The target is a tail spike protein from a bacteriophage, or possibly a single domain of one. The site of interest combines two helical stretches with a short strand and nearby loops, and the binder is a nanobody.

Target sequence: RQEIEWIASYLADITTAKPYAPGKFEKKTTSEALKDVLSDTGWEVSEQTEYDGLRTTSWTSYQTRYEVLKQLCTTYKMVLDFYIELSSNTVKGRYVVLK

Starting nanobody: QVQLVESGGGLVQAGGSLRLSCAASGSDLDYSIMGWYRQAPGKERELVAAIDVKGKPNYADSVKGRFTISRDNAKNTVYLQMNSLKPEDTAVYYCNFVAIYRLRRGFSPDMYWGKGTPVTVSS

On the target, one helical stretch runs from E3 to T16, the other carries Y66, E67 and K70, and the strand spans V79 to F82. Numbering is sequential along each chain and follows no antibody scheme. All structures and binding effects here are computed, not measured. Each design is made from and compared with the template, the best sequence so far.

The first design changes K to R at position 54, in CDR2, and computed binding stays about level. Neither it nor the starting nanobody can be placed reliably on the target, so contacts cannot explain the result. The template keeps K54.

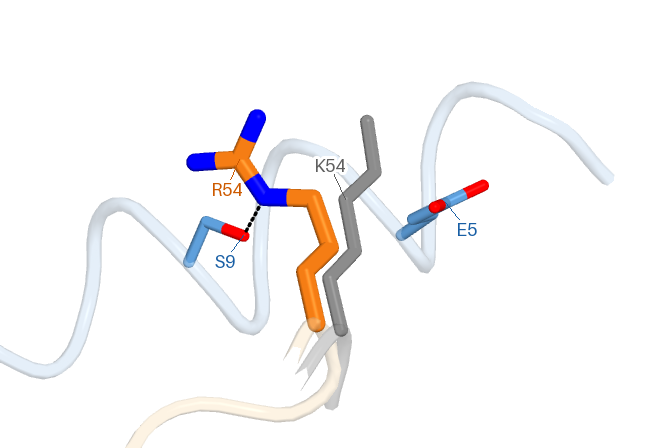
K to R at position 54, with the old side chain in gray, the new one in orange and target residues E5 and S9 in blue. These views use one predicted model apiece and draw its polar contacts as dashes; some don't hold up in repeat predictions, and the text doesn't count them.

Next door, V to A at position 53 is predicted to be harmful. Alanine offers less nonpolar surface, but with the binding geometry still uncertain, that explanation is only a guess.

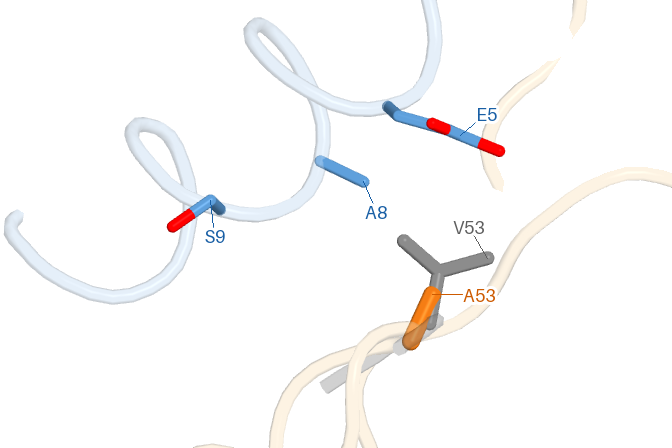
V to A at position 53, with target E5, A8 and S9.

In CDR3, I to W at position 100 is inferior by the score. Tryptophan is much bulkier than isoleucine, though there is no dependable model of the complex to show whether size is the problem.

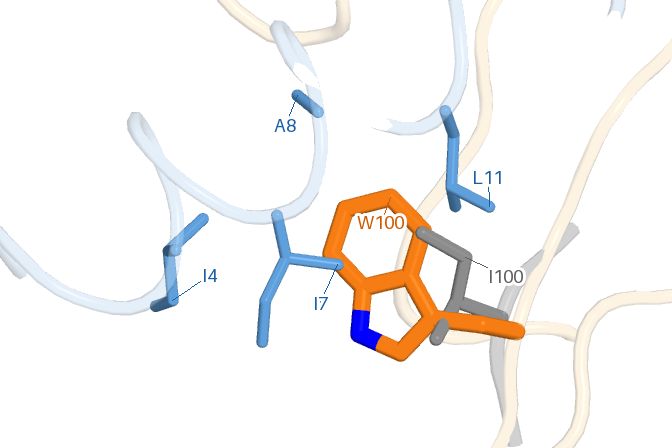
I to W at position 100, with target I4, I7, A8 and L11.

With P to A at position 109, also in CDR3, computed binding goes up. The nanobody now takes a defined position, in which its A109 rests against target Y66 and hydrogen-bonds to it through the backbone. Proline restricts the backbone and lacks an amide hydrogen, so removing it plausibly permits this arrangement. This design becomes the template.

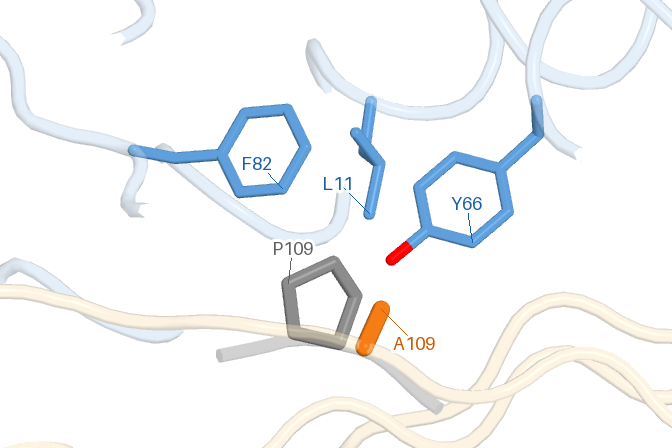
P to A at position 109, with target L11, Y66 and F82.

V to L at position 98, early in CDR3, is far superior by the score. Valine touches only target T15, whereas the longer leucine also reaches L11 and Y66, probably filling a nonpolar space between the helices. Binder N58 gains contact with target T16, and binder R105 moves away from the like charge of target K99. Binder L103 loses contact with target D81 and binder F107 its backbone hydrogen bond to target F82, apparently tolerable costs. L98 is carried forward.

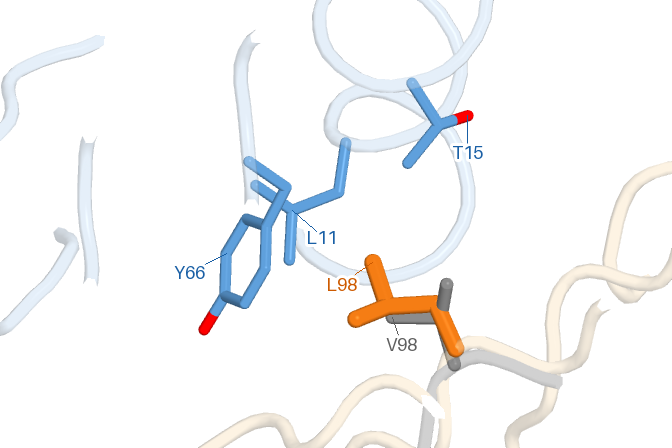
V to L at position 98, with target L11, T15 and Y66.

Back in CDR2, K to L at position 54 is predicted to be helpful. The lysine has no lasting partner, while leucine lies against target S9. Binder I33 and D52 gain contacts with target A8 and S9 respectively, and binder R102 hydrogen-bonds to target Q2. An uncharged side chain may let the loops settle closer to the first helix. L54 joins the template.

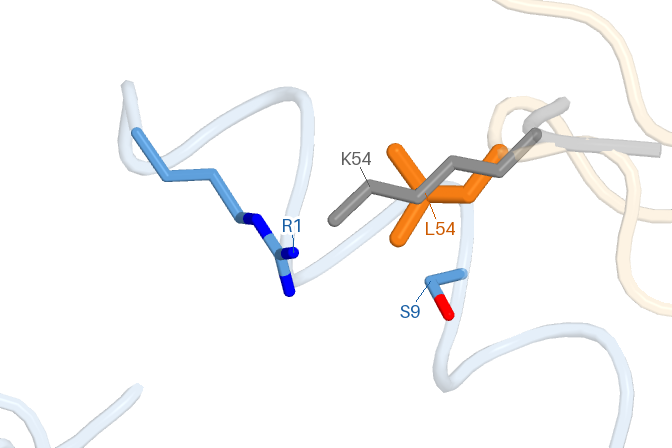
K to L at position 54, with target R1 and S9.

After D to S at position 110, in CDR3, computed binding goes down. Aspartate forms a salt bridge with target K70, but the neutral serine merely grazes target Y66, and binder M111 loses contact with target T15. The missing charge pair is the likely cause, and D110 stays.

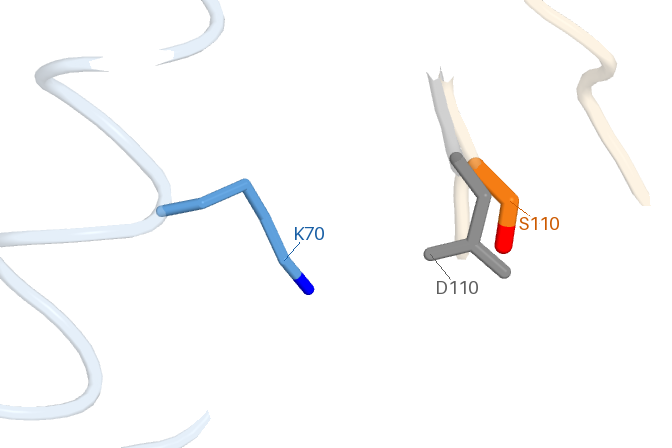
D to S at position 110, with target K70.

The next design pairs L to F at position 29, in CDR1, with V to P at position 53, and is about equal by the score. Neither residue at 29 engages the target steadily. At 53, proline keeps valine's contact with target A8 but not S9. Other contacts are traded: binder Y31 replaces I33 against target A8, for example, and binder F107 leaves target E3 and gains L11. The shifts may cancel out, and neither substitution is kept.

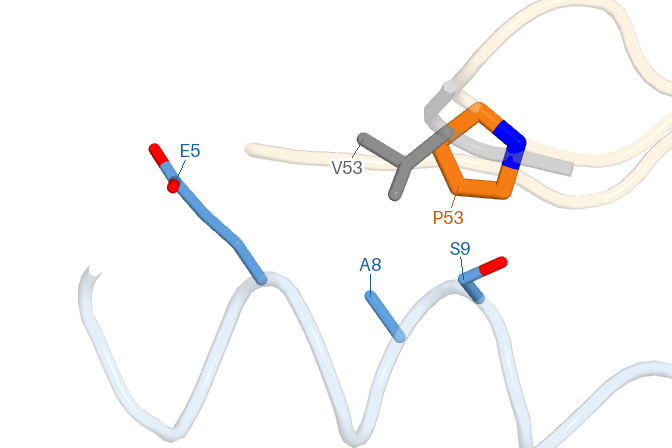
V to P at position 53, with target E5, A8 and S9.

L to F at position 98 is predicted to be very harmful. Phenylalanine touches the same target residues as leucine, L11, T15 and Y66, yet the salt bridge from binder D110 to target K70 disappears, as does the packing of binder I33 and D52 against target A8 and S9. The larger, rigid ring may prop the surfaces apart.

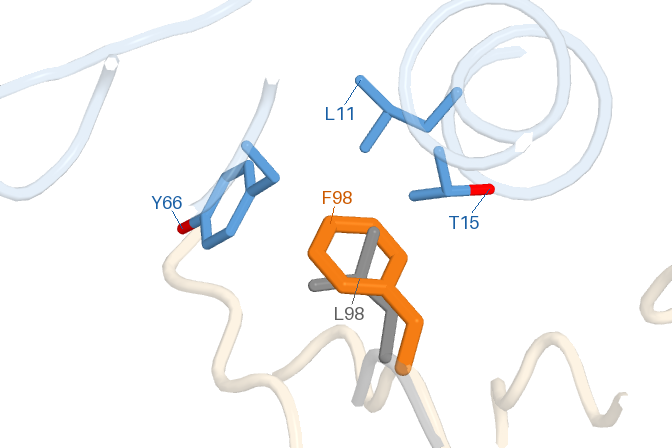
L to F at position 98, with target L11, T15 and Y66.

With L to P at position 98, computed binding goes down sharply. Where leucine spans both target helices, the proline design has no reliable placement at all. Proline lacks leucine's reach and may also distort the base of CDR3. The template retains L98.

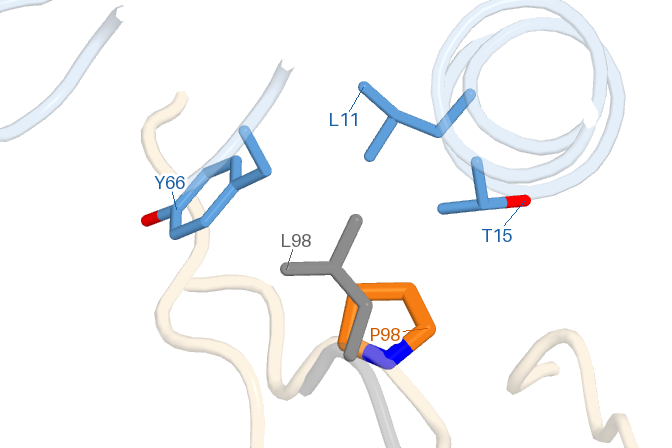
L to P at position 98, with target L11, T15 and Y66.

A to V at position 50, in CDR2, is predicted to be harmless but brings no gain. Alanine only brushes target T16, while valine sits against T15. However, binder Y37, L98 and M111 all lose their contacts with T15, so valine seems simply to displace other partners. A50 remains.

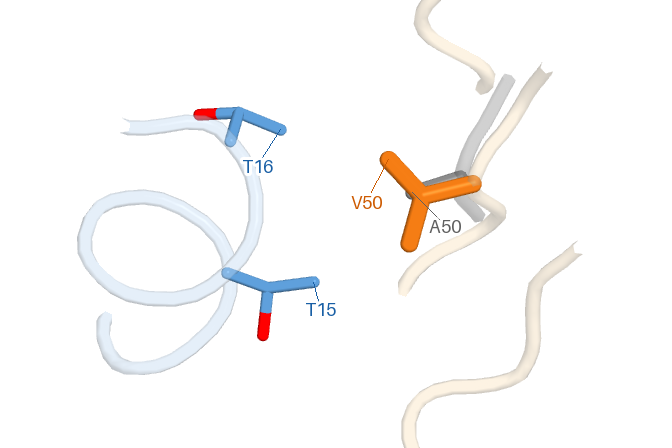
A to V at position 50, with target T15 and T16.

Two CDR3 substitutions, I to A at position 100 and L to R at position 103, are together superior by the score. Isoleucine touches target I4, A8 and L11, and alanine only A8. Arginine skims target V79 and D81, where leucine has no stable contact. Elsewhere, binder F107 regains its backbone hydrogen bond with target F82, and binder S108 bonds to the backbone of target L80. Binder I33 shifts from target A8 to T15, and binder Y37 and D52 lose hydrogen bonds. A closer fit of CDR3 along the strand may outweigh the losses, though neither substitution can be credited alone. Both enter the template.

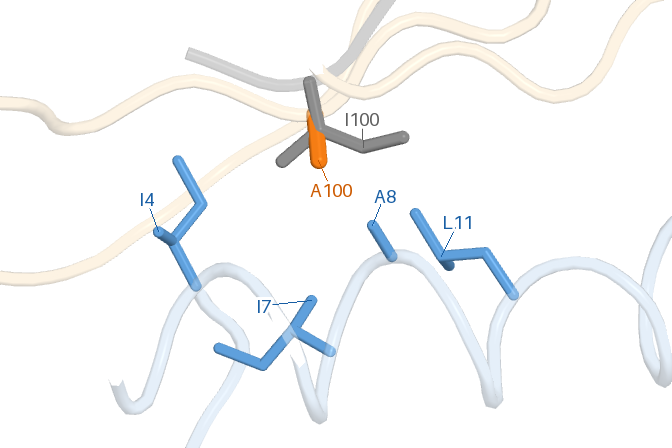
I to A at position 100, with target I4, I7, A8 and L11.

D to T at position 52, in CDR2, is far inferior by the score. Local contacts hardly explain this, since aspartate lightly touches target A12 and threonine lightly touches S9 and A12. The effect may be indirect: binder V53 leaves target S9, binder S108 loses its bond to target L80, and binder R105 again approaches the positive target K99.

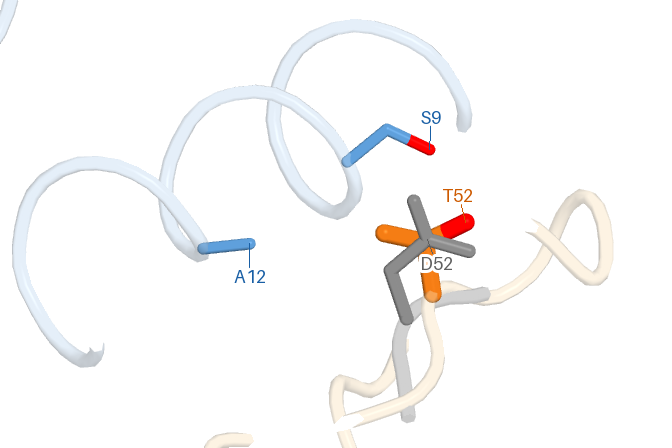
D to T at position 52, with target S9 and A12.

With V to I at position 53, computed binding is essentially unchanged. Isoleucine keeps the contacts with target A8 and S9 and adds E5. An extra methyl group beside a charged glutamate presumably contributes little, and the template keeps valine.

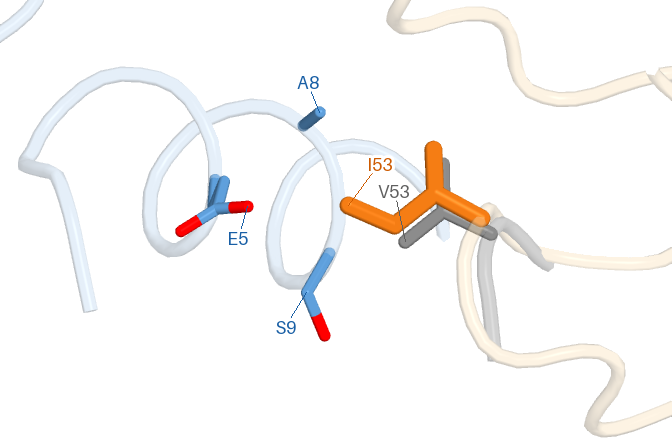
V to I at position 53, with target E5, A8 and S9.

Combining L to T at position 98 with R to L at position 105 is predicted to be harmful. In this template L98 leans on target Y66, whereas threonine meets T15 instead. Leucine at 105 gives up arginine's faint contact with target D81. Binder Y37 and D52 recover their hydrogen bonds, but the salt bridge from framework R45 to target E67 is lost, as is the contact of binder N58 with target T16. A looser hold on the second helix may be responsible, though the two substitutions cannot be separated.

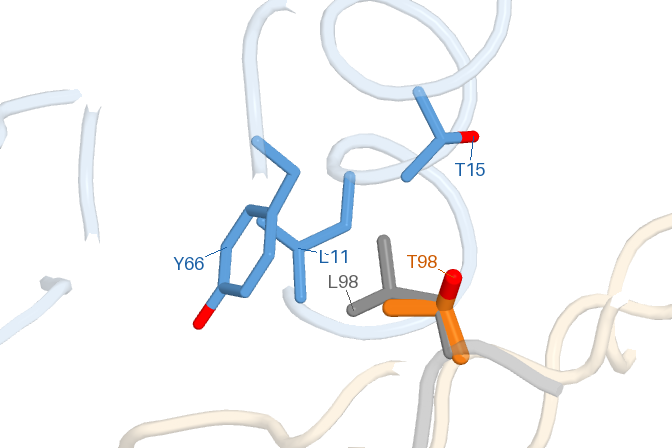
L to T at position 98, with target L11, T15 and Y66.

G to S at position 106, in CDR3, roughly ties with the template by the score. Glycine scarcely meets target D81, while serine packs against it and forms a hydrogen bond. Binder F107 loses its own backbone bond to D81, so one bond appears to replace another. G106 stays.

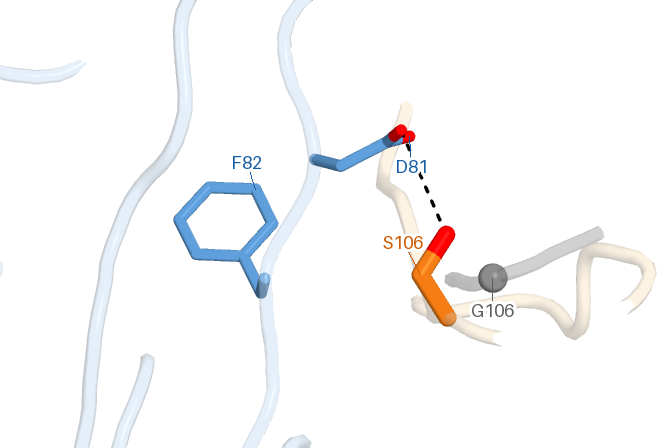
G to S at position 106, with target D81 and F82.

When Y to A at position 31 accompanies A to N at position 109, computed binding goes down steeply. In the template, Y31 of CDR1 covers target I4 and E5, and A109 both touches and hydrogen-bonds to target Y66. The new design has no well-defined binding position. Losing the aromatic ring, crowding Y66 or both could account for that.

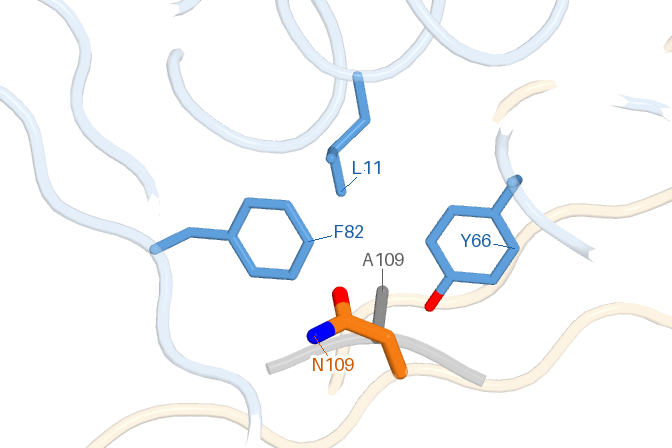
A to N at position 109, with target L11, Y66 and F82.

The best design overall carries K to L at position 54, V to L at position 98, I to A at position 100, L to R at position 103 and P to A at position 109. It is far superior to the start by the score, and its interface is predicted with confidence.

Final nanobody: QVQLVESGGGLVQAGGSLRLSCAASGSDLDYSIMGWYRQAPGKERELVAAIDVLGKPNYADSVKGRFTISRDNAKNTVYLQMNSLKPEDTAVYYCNFLAAYRRRRGFSADMYWGKGTPVTVSS

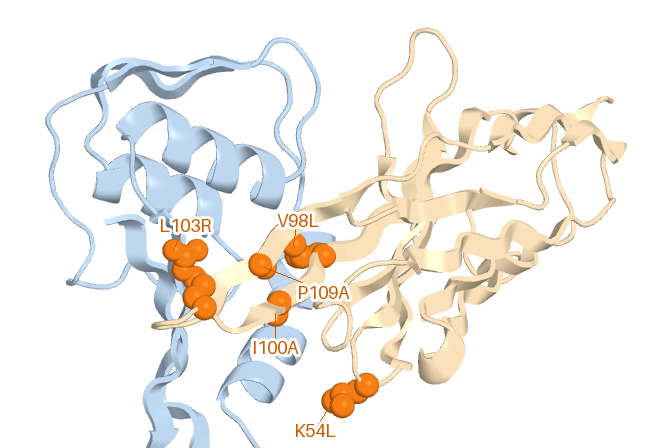
The final complex, with the target in pale blue, the binder in pale orange and the side chains that differ from the start as orange spheres.

Around target Y66, the predictions favor a medium-sized aliphatic side chain at binder position 98, with leucine the best of those tried, and a small residue with a free backbone amide at 109. They also favor complementary charges on that helix: D110 facing target K70 and, although it is never varied, R45 facing target E67. Binder M111 and W113 add modelled contacts nearby.

Along the first helix, the modelled interface rests largely on the aromatic Y31 and the aliphatic I33 and V53 of the binder. Aspartate is preferred to threonine at 52, and leucine to lysine at 54, although neither is a main contact in the final complex. At the target strand, binder F107 and S108 supply hydrogen bonds, which appear when A100 and R103 are introduced together, and F107 also lies against target E3, I4 and I7.

The predictions argue against proline at 98 or 109, large aromatic rings at 98 or 100, alanine at 53, removing the charge at 110, and combining A31 with N109. Extra contacts at 50, 53 or 106 bring no computed gain, so a new contact is best weighed against whatever it displaces.